# Shaping a nanobody against an AMMECR1 domain

The target, an AMMECR1 domain-containing protein from Oceanospirillales: MDKEQQNALLNLAEKTIRLGCEGLKEPAISNQLTTGLGSPFTELQATFVSLHKYGELRGCIGSLEAQRSLANDIIYNAYAAAFHDHRFTPVDTTELDELEIEISVLTVPEPISADSEQELLNQLVPNIDGLIIDDNHGHRATFLPQVWEQLPAPEEFLNHLKRKAGLSGDLWPEGMQCYRYHCLAFNNRREG

The starting nanobody: QVQLQESGGGLVQAGGSLRLSCAGSGRILSFYSVAWFRQAPGKEREFVSSINLLGGTTVYRDSVKGRFTIARDNAANAVYLQMNSLKPEDTAVYYCAAIDEFGYIDYWGQGTQVTVSS

This is the structural model for those sequences.
Amino acid sequence: MDKEQQNALLNLAEKTIRLGCEGLKEPAISNQLTTGLGSPFTELQATFVSLHKYGELRGCIGSLEAQRSLANDIIYNAYAAAFHDHRFTPVDTTELDELEIEISVLTVPEPISADSEQELLNQLVPNIDGLIIDDNHGHRATFLPQVWEQLPAPEEFLNHLKRKAGLSGDLWPEGMQCYRYHCLAFNNRREG
Amino acid sequence: QVQLQESGGGLVQAGGSLRLSCAGSGRILSFYSVAWFRQAPGKEREFVSSINLLGGTTVYRDSVKGRFTIARDNAANAVYLQMNSLKPEDTAVYYCAAIDEFGYIDYWGQGTQVTVSS
Repeated sequence: MDKEQQNALLNLAEKTIRLGCEGLKEPAISNQLTTGLGSPFTELQATFVSLHKYGELRGCIGSLEAQRSLANDIIYNAYAAAFHDHRFTPVDTTELDELEIEISVLTVPEPISADSEQELLNQLVPNIDGLIIDDNHGHRATFLPQVWEQLPAPEEFLNHLKRKAGLSGDLWPEGMQCYRYHCLAFNNRREG
Repeated sequence: QVQLQESGGGLVQAGGSLRLSCAGSGRILSFYSVAWFRQAPGKEREFVSSINLLGGTTVYRDSVKGRFTIARDNAANAVYLQMNSLKPEDTAVYYCAAIDEFGYIDYWGQGTQVTVSS
């Protein structure tokens, strides 16, 4: 994905939030902004949209599974991050010029072949890998790659992910399924 | 199976204080954002306050800012909402919710009643 395509996606998110502040709902915004778009914007992709204001998180909504086109997923997540993030009040018009937008495009999660916890630990790449674990018995969780910043040691990263899934730190269930994914991130922050 | 449990509600006179607790039972709450919502009879559920995962950024609705304080206690696997200077308008059932890093609510609590008498 080149710089021009990245800027087009950032502009799409910005326009979505602006139109939402003007009172348009997400389906109408999607219809207005996606007419005439071609590849790669029409391809199924999972995305994550983060909004910051003065360096502080203002809203953050994402998708793990590629269920919508790239353009539609960005519109959906940008709208939700601005107006339907359960952790924040809705964005208003006075905030628009102060918002910094970051987009992450997620790769399709790929299985990791690991017969043991230690074998998984040996394969993890800090600051690169997003990780999904799923024991198929109701214990499923993920960490985005950015979590490595707070948990840089693979042993601690995996231990905490197990606890997030509701598993004991001592437990490695037989048949644990593991998947890795990556993020390409870009933002509209000006240099400096 | 209960994943989140609220406590600390009750009856209090206007100007009084209550401290609500949201406790995790089977999951570590420090890896979730936690938000408090409230619902008065005949009204829609509304956002009150949140505390983000890791890092601890807090958010408040305007009408409670300066009166309510949200905080984590990771050792107790709990999030608290300290409610001071309570008004009759604060009367509602209060719910906590655990929100994942994608911004979606994974778990709701069952709710705790707060009643502020004039």

The site includes the target's Ile61–Leu64 stretch, its His86–Phe88 loop, and helices carrying Gln150 and Lys164. The binder meets it with all three CDR loops and some framework residues. Numbering is sequential along each chain, without antibody conventions. Every structure is modelled, and every verdict on binding is a prediction from those models, not a measurement.

## Step 1

Do Gly55→Leu and Phe102→Arg weaken or strengthen binding?

They greatly weaken predicted binding, leaving no reliable pose. In CDR3, Phe102 lies against target Phe48, Gly62, Ser63, Leu64, Thr142 and Leu144, while Gly55 in CDR2 makes no steady contact. A charge in that partly greasy patch could be costly, as could bulk in place of glycine, but the two are not separated.

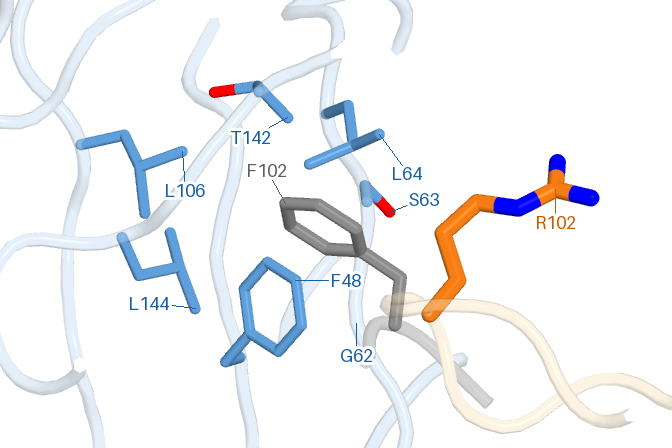
Phe102→Arg beside target Phe48, Leu64 and Leu144, with the old side chain gray, the new one orange and target residues blue. Throughout, dashed lines are the polar contacts of just the one model drawn; the text goes by what most predictions agree on, which may be fewer bonds.

## Step 2

Can you say whether Phe31→Tyr with Phe102→Arg raises binding?

It doesn't; predicted binding falls steeply, again without a dependable pose. Phe31 in CDR1 normally rests against target Phe143, Leu151, His160 and Lys164. Arg102 is common to both losses, though it has not been tested alone.

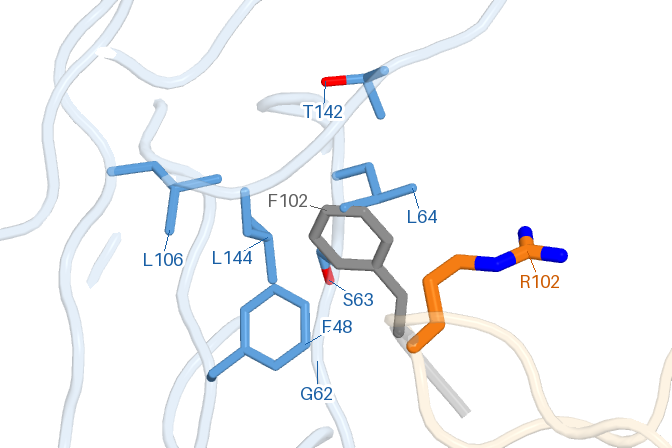
Phe102→Arg near target Gly62, Leu64 and Thr142.

## Step 3

Is the Ser33→Glu, Phe102→Arg variant an improvement over the running best?

Yes, it is a predicted improvement and becomes the running best. In CDR1, Glu33 replaces serine's hydrogen bond to target Arg87 with a salt bridge. Arg102 keeps the backbone hydrogen bond to target Gly62 but packs only on Gly62 and Leu64.

The pose shifts. Binder Leu53 gains packing and a backbone hydrogen bond with target Gln150, while binder Arg27 loses its hydrogen bonds to the target backbone and sits near the like-charged target Arg163. Since Arg102 fared badly with other partners, the salt bridge may anchor a pose that accommodates it.

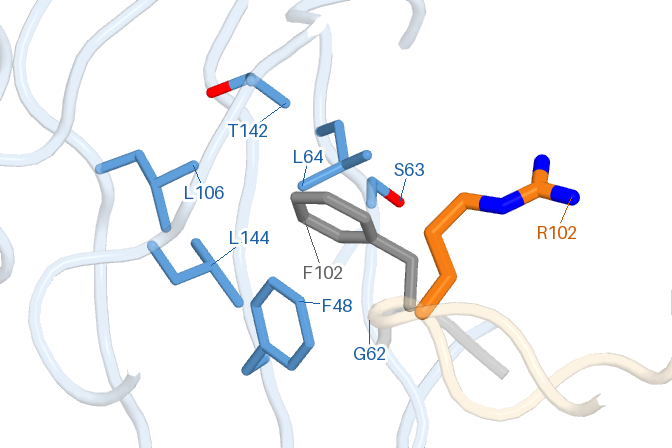
Phe102→Arg with target Phe48, Gly62 and Leu64.

## Step 4

How do Leu53→Phe and Leu54→Ala alter the way the binder recognises the target?

Predicted recognition is about unchanged, so the running best stays. In CDR2, Phe53 reaches beyond target Gln150 to Phe143, Val147 and Leu151, while Ala54 gives up Leu151. Both keep backbone hydrogen bonds to Gln150. Hydrophobic packing gained at one position plausibly offsets that lost next door.

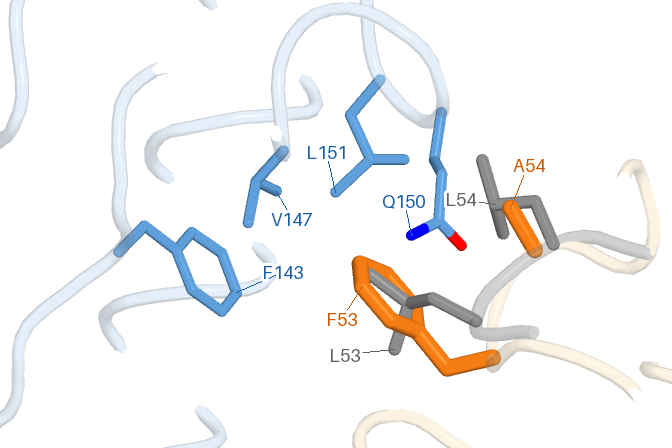
Leu53→Phe and Leu54→Ala beside target Phe143, Val147, Gln150 and Leu151.

## Step 5

Would you expect Arg27→Gly and Gly55→Asn to help the binder engage the target?

No, they are predicted to hinder engagement. Gly27 removes the like charge near target Arg163 but makes no steady contact. Asn55 settles against target Gln150 and binder Leu54 reaches target Val147, yet binder Leu53 loses its hold on Gln150. That loss, or a looser CDR1, may outweigh the relief from repulsion.

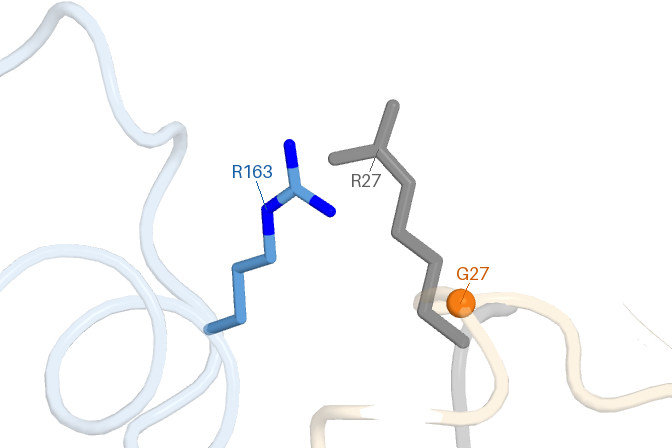
Arg27→Gly near target Arg163.

## Step 6

Should Phe31→Tyr with Leu54→Phe be avoided?

No, the pair boosts predicted binding and is carried forward. Tyr31 retains packing on target His160, Arg163 and Lys164, adds Phe143, and hydrogen-bonds to both the side chain and backbone of His160. Phe54 packs on target Gln150 and Leu151 as leucine did, although the backbone hydrogen bond and binder Leu53's contacts with Gln150 disappear. Tyrosine's hydroxyl is an attractive explanation, but its contribution is not isolated.

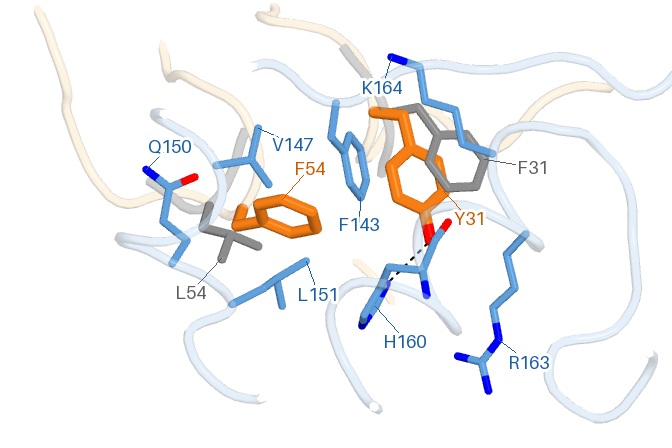
Phe31→Tyr and Leu54→Phe among target Phe143, Gln150, Leu151, His160 and Lys164.

## Step 7

Do Glu101→Asp and Tyr104→Ser weaken or strengthen binding?

They weaken predicted binding. In CDR3, the shorter Asp101 preserves the salt bridge to target Lys164 and the packing on Leu64. Ser104 loses the contact that tyrosine's ring makes with target Ile61. Uncovering that hydrophobic side chain is a likely cost, though the shorter acid may also matter.

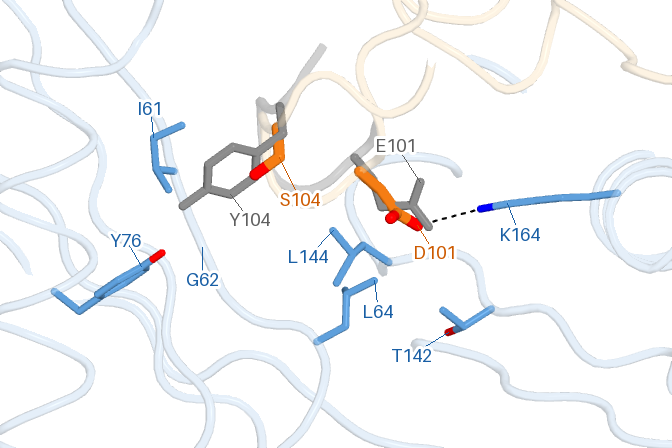
Glu101→Asp and Tyr104→Ser near target Ile61, Leu64 and Lys164.

## Step 8

Can you say whether Gly55→Leu with Tyr104→Lys raises binding?

It doesn't; predicted binding drops sharply and the model finds no convincing pose. Gly55 has no steady contact to lose, whereas Tyr104 covers target Ile61. A flexible, charged lysine may cover it poorly, but Leu55 could also contribute.

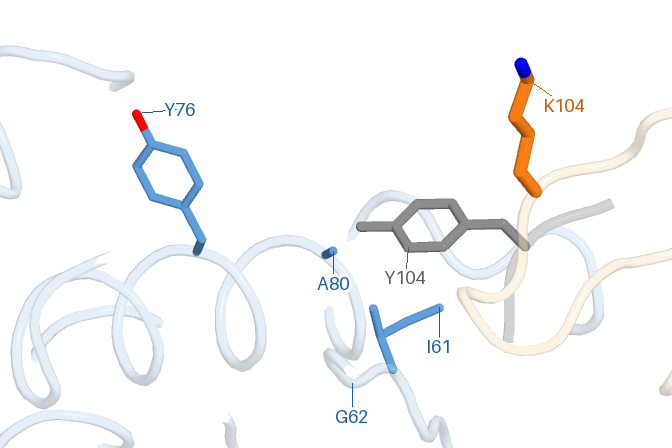
Tyr104→Lys beside target Ile61, Tyr76 and Ala80.

## Step 9

Is the Phe54→Leu, Ile105→Gln variant an improvement over the running best?

No, it is a predicted step backward. Leu54 still touches target Gln150 and Leu151. In CDR3, Gln105 keeps isoleucine's packing on target His86 and adds hydrogen bonds to target Asp85 and the His86 backbone. These contacts do not explain the decline, although new hydrogen bonds need not repay the cost of taking polar groups out of water.

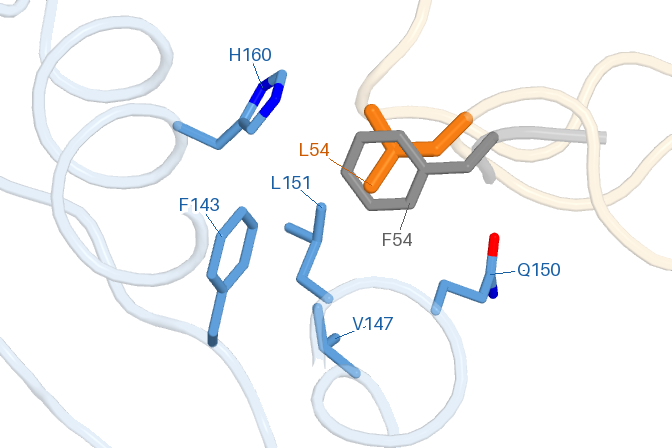
Phe54→Leu near target Val147, Gln150 and Leu151.

## Step 10

How do Phe54→Leu and Arg102→Phe alter recognition of the target?

Predicted recognition becomes far worse, with no trustworthy pose. Both edits restore starting residues, replacing Phe54 at target Gln150 and Leu151, and Arg102 at target Gly62 and Leu64. Leu54 allows a pose in step 9, so suspicion falls on Phe102, which may not suit the interface now that Glu33 and Tyr31 are present.

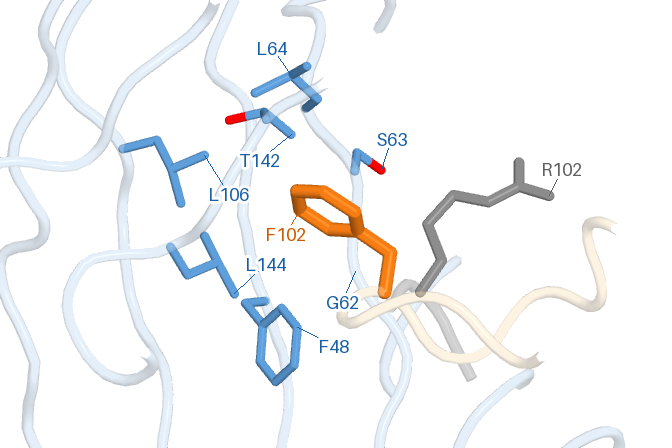
Arg102→Phe beside target Phe48, Gly62, Leu64 and Leu144.

## Step 11

Would you expect Glu33→Ser and Tyr104→Phe to help engagement?

No, they should hinder it severely, as the prediction yields no settled pose. Ser33 cannot form a salt bridge with target Arg87, while Phe104 retains a ring that could cover target Ile61. Steps 1 and 2 also combine Ser33 with Arg102, suggesting that this arginine needs Glu33. A role for the missing tyrosine hydroxyl remains possible.

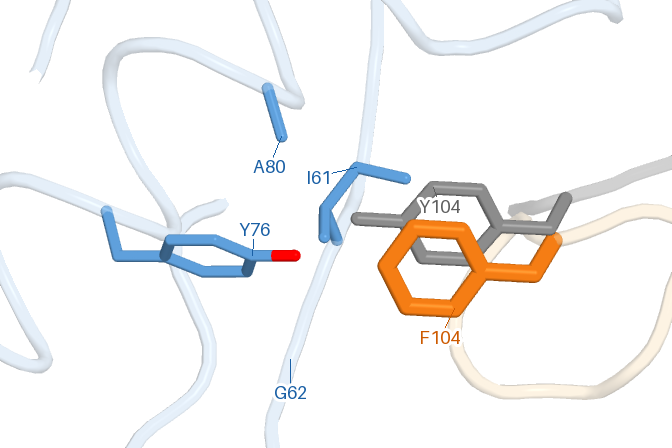
Tyr104→Phe near target Ile61, Gly62 and Tyr76.

## Step 12

Should Glu101→Trp with Arg102→Gln be avoided?

Yes, predicted binding plunges and no pose is credible. Tryptophan puts a bulky neutral ring where Glu101 pairs with target Lys164. Glutamine could in principle keep Arg102's backbone hydrogen bond to target Gly62, but removes its charge. Either edit might unsettle CDR3.

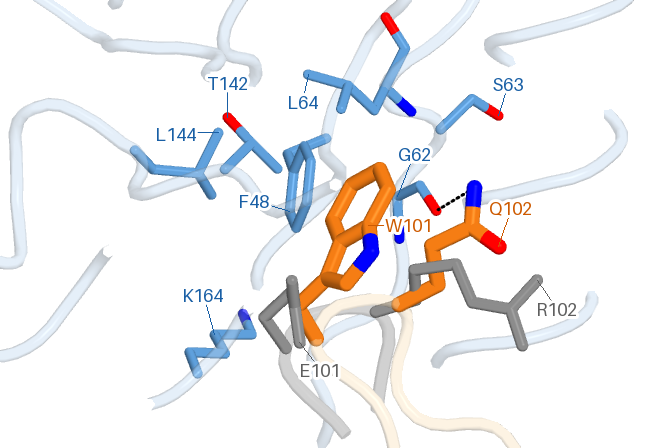
Glu101→Trp and Arg102→Gln among target Gly62, Leu64 and Lys164.

## Step 13

Do Glu101→Trp and Tyr104→Val weaken or strengthen binding?

They weaken predicted binding drastically, and the pose is unresolved. Keeping Arg102 does not rescue this variant. It lacks both the acid facing target Lys164 and the ring over target Ile61, which the short valine may struggle to reach.

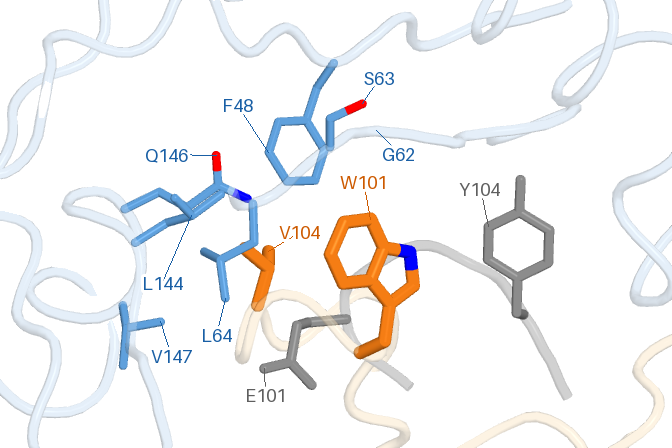
Glu101→Trp and Tyr104→Val with target Phe48, Leu64 and Leu144.

## Step 14

Can you say whether Glu101→Leu with Gly103→Leu raises binding?

It doesn't; predicted binding is much lower, without a reliable pose. Leu101 cannot form the salt bridge to target Lys164. Gly103 only grazes target Cys60 and Ile61, and leucine might crowd them or strain CDR3. Every variant lacking an acid at 101 loses its pose, which suggests the charge matters, though each carries a second edit.

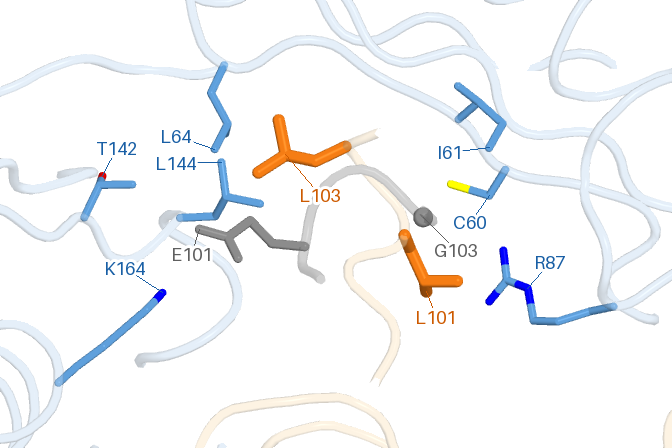
Glu101→Leu and Gly103→Leu, laid onto the earlier design's pose, near target Cys60, Ile61 and Lys164.

## Step 15

Is the Phe54→Leu, Gly55→Leu variant an improvement over the running best?

Yes, it is a predicted improvement and becomes the running best. Position 54 moves from target Gln150 and Leu151 to Phe143 and Val147, a hydrophobic patch suited to leucine. Leu55 meets target Gln146, where glycine had no steady contact, and binder Val59 gains packing on target Phe88.

Each edit has appeared in losing variants. Here the neighbouring leucines seem to reseat CDR2 together, so their value probably depends on the surrounding residues.

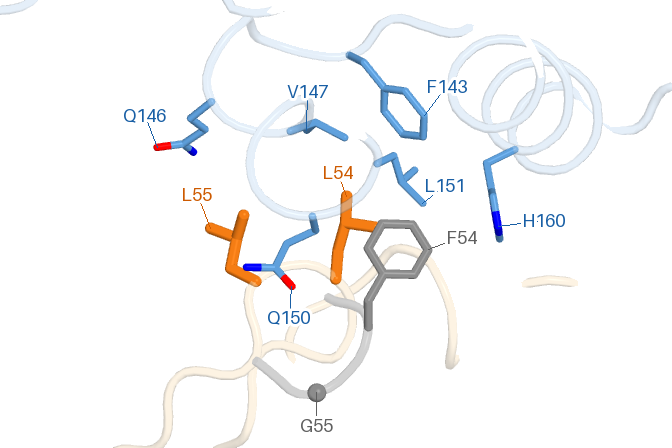
Phe54→Leu and Gly55→Leu beside target Phe143, Gln146 and Val147.

## Step 16

How do Glu101→Asp and Tyr104→Met alter recognition of the target?

Predicted recognition worsens, so the running best stays. Asp101 keeps its contacts with target Lys164 and Leu64, and Met104 still packs on target Ile61. Farther away, binder Leu55 loses target Gln146 and binder Val59 loses target Phe88. Small CDR3 changes may tilt the binder, but neither edit can be singled out.

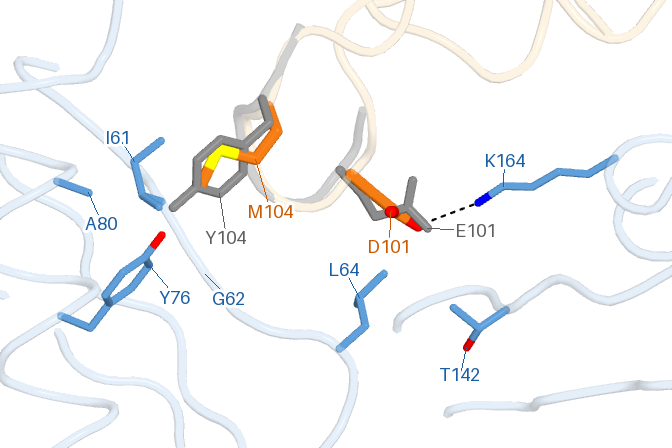
Glu101→Asp and Tyr104→Met near target Ile61, Leu64 and Lys164.

## What this target wants

The best design comes from step 15: QVQLQESGGGLVQAGGSLRLSCAGSGRILSYYEVAWFRQAPGKEREFVSSINLLLGTTVYRDSVKGRFTIARDNAANAVYLQMNSLKPEDTAVYYCAAIDERGYIDYWGQGTQVTVSS

It carries Phe31→Tyr, Ser33→Glu, Gly55→Leu and Phe102→Arg, has a confidently modelled interface, and is predicted to bind far better than the start.

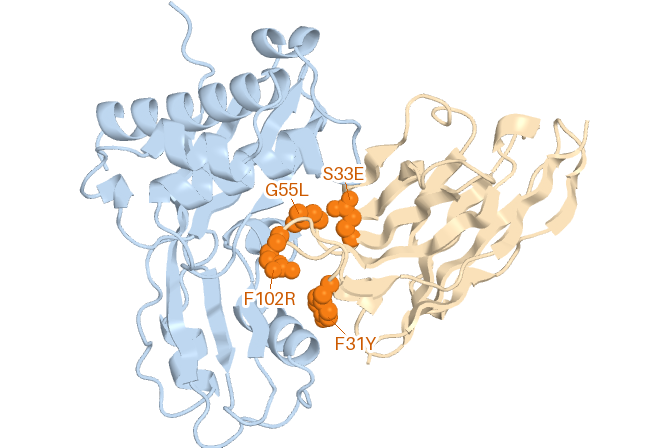
The whole final complex, with the target pale blue, the binder pale orange and side chains differing from the start as orange spheres.

The predictions favor two acidic anchors on the binder: Glu33 for target Arg87 and Glu101 for target Lys164. They favor Tyr31, with a ring for packing and a hydroxyl for target His160, and Arg102 along target Gly62 and Leu64, provided Glu33 accompanies it.

Hydrophobic side chains carry much of the rest. Binder Leu54 and Leu55 cover target Phe143, Val147 and Gln146, while binder Tyr104 covers target Ile61. Binder Phe37, Phe47, Val59, Ile99 and Ile105 enclose the target's His86–Phe88 loop, and framework Lys65 adds a salt bridge to target Glu56.

The predictions argue against removing either acid, shortening Glu101, replacing Tyr104 or Arg102, enlarging Gly103, or making position 105 polar. All these cautions come from paired edits, so they apply most firmly to the combinations tried.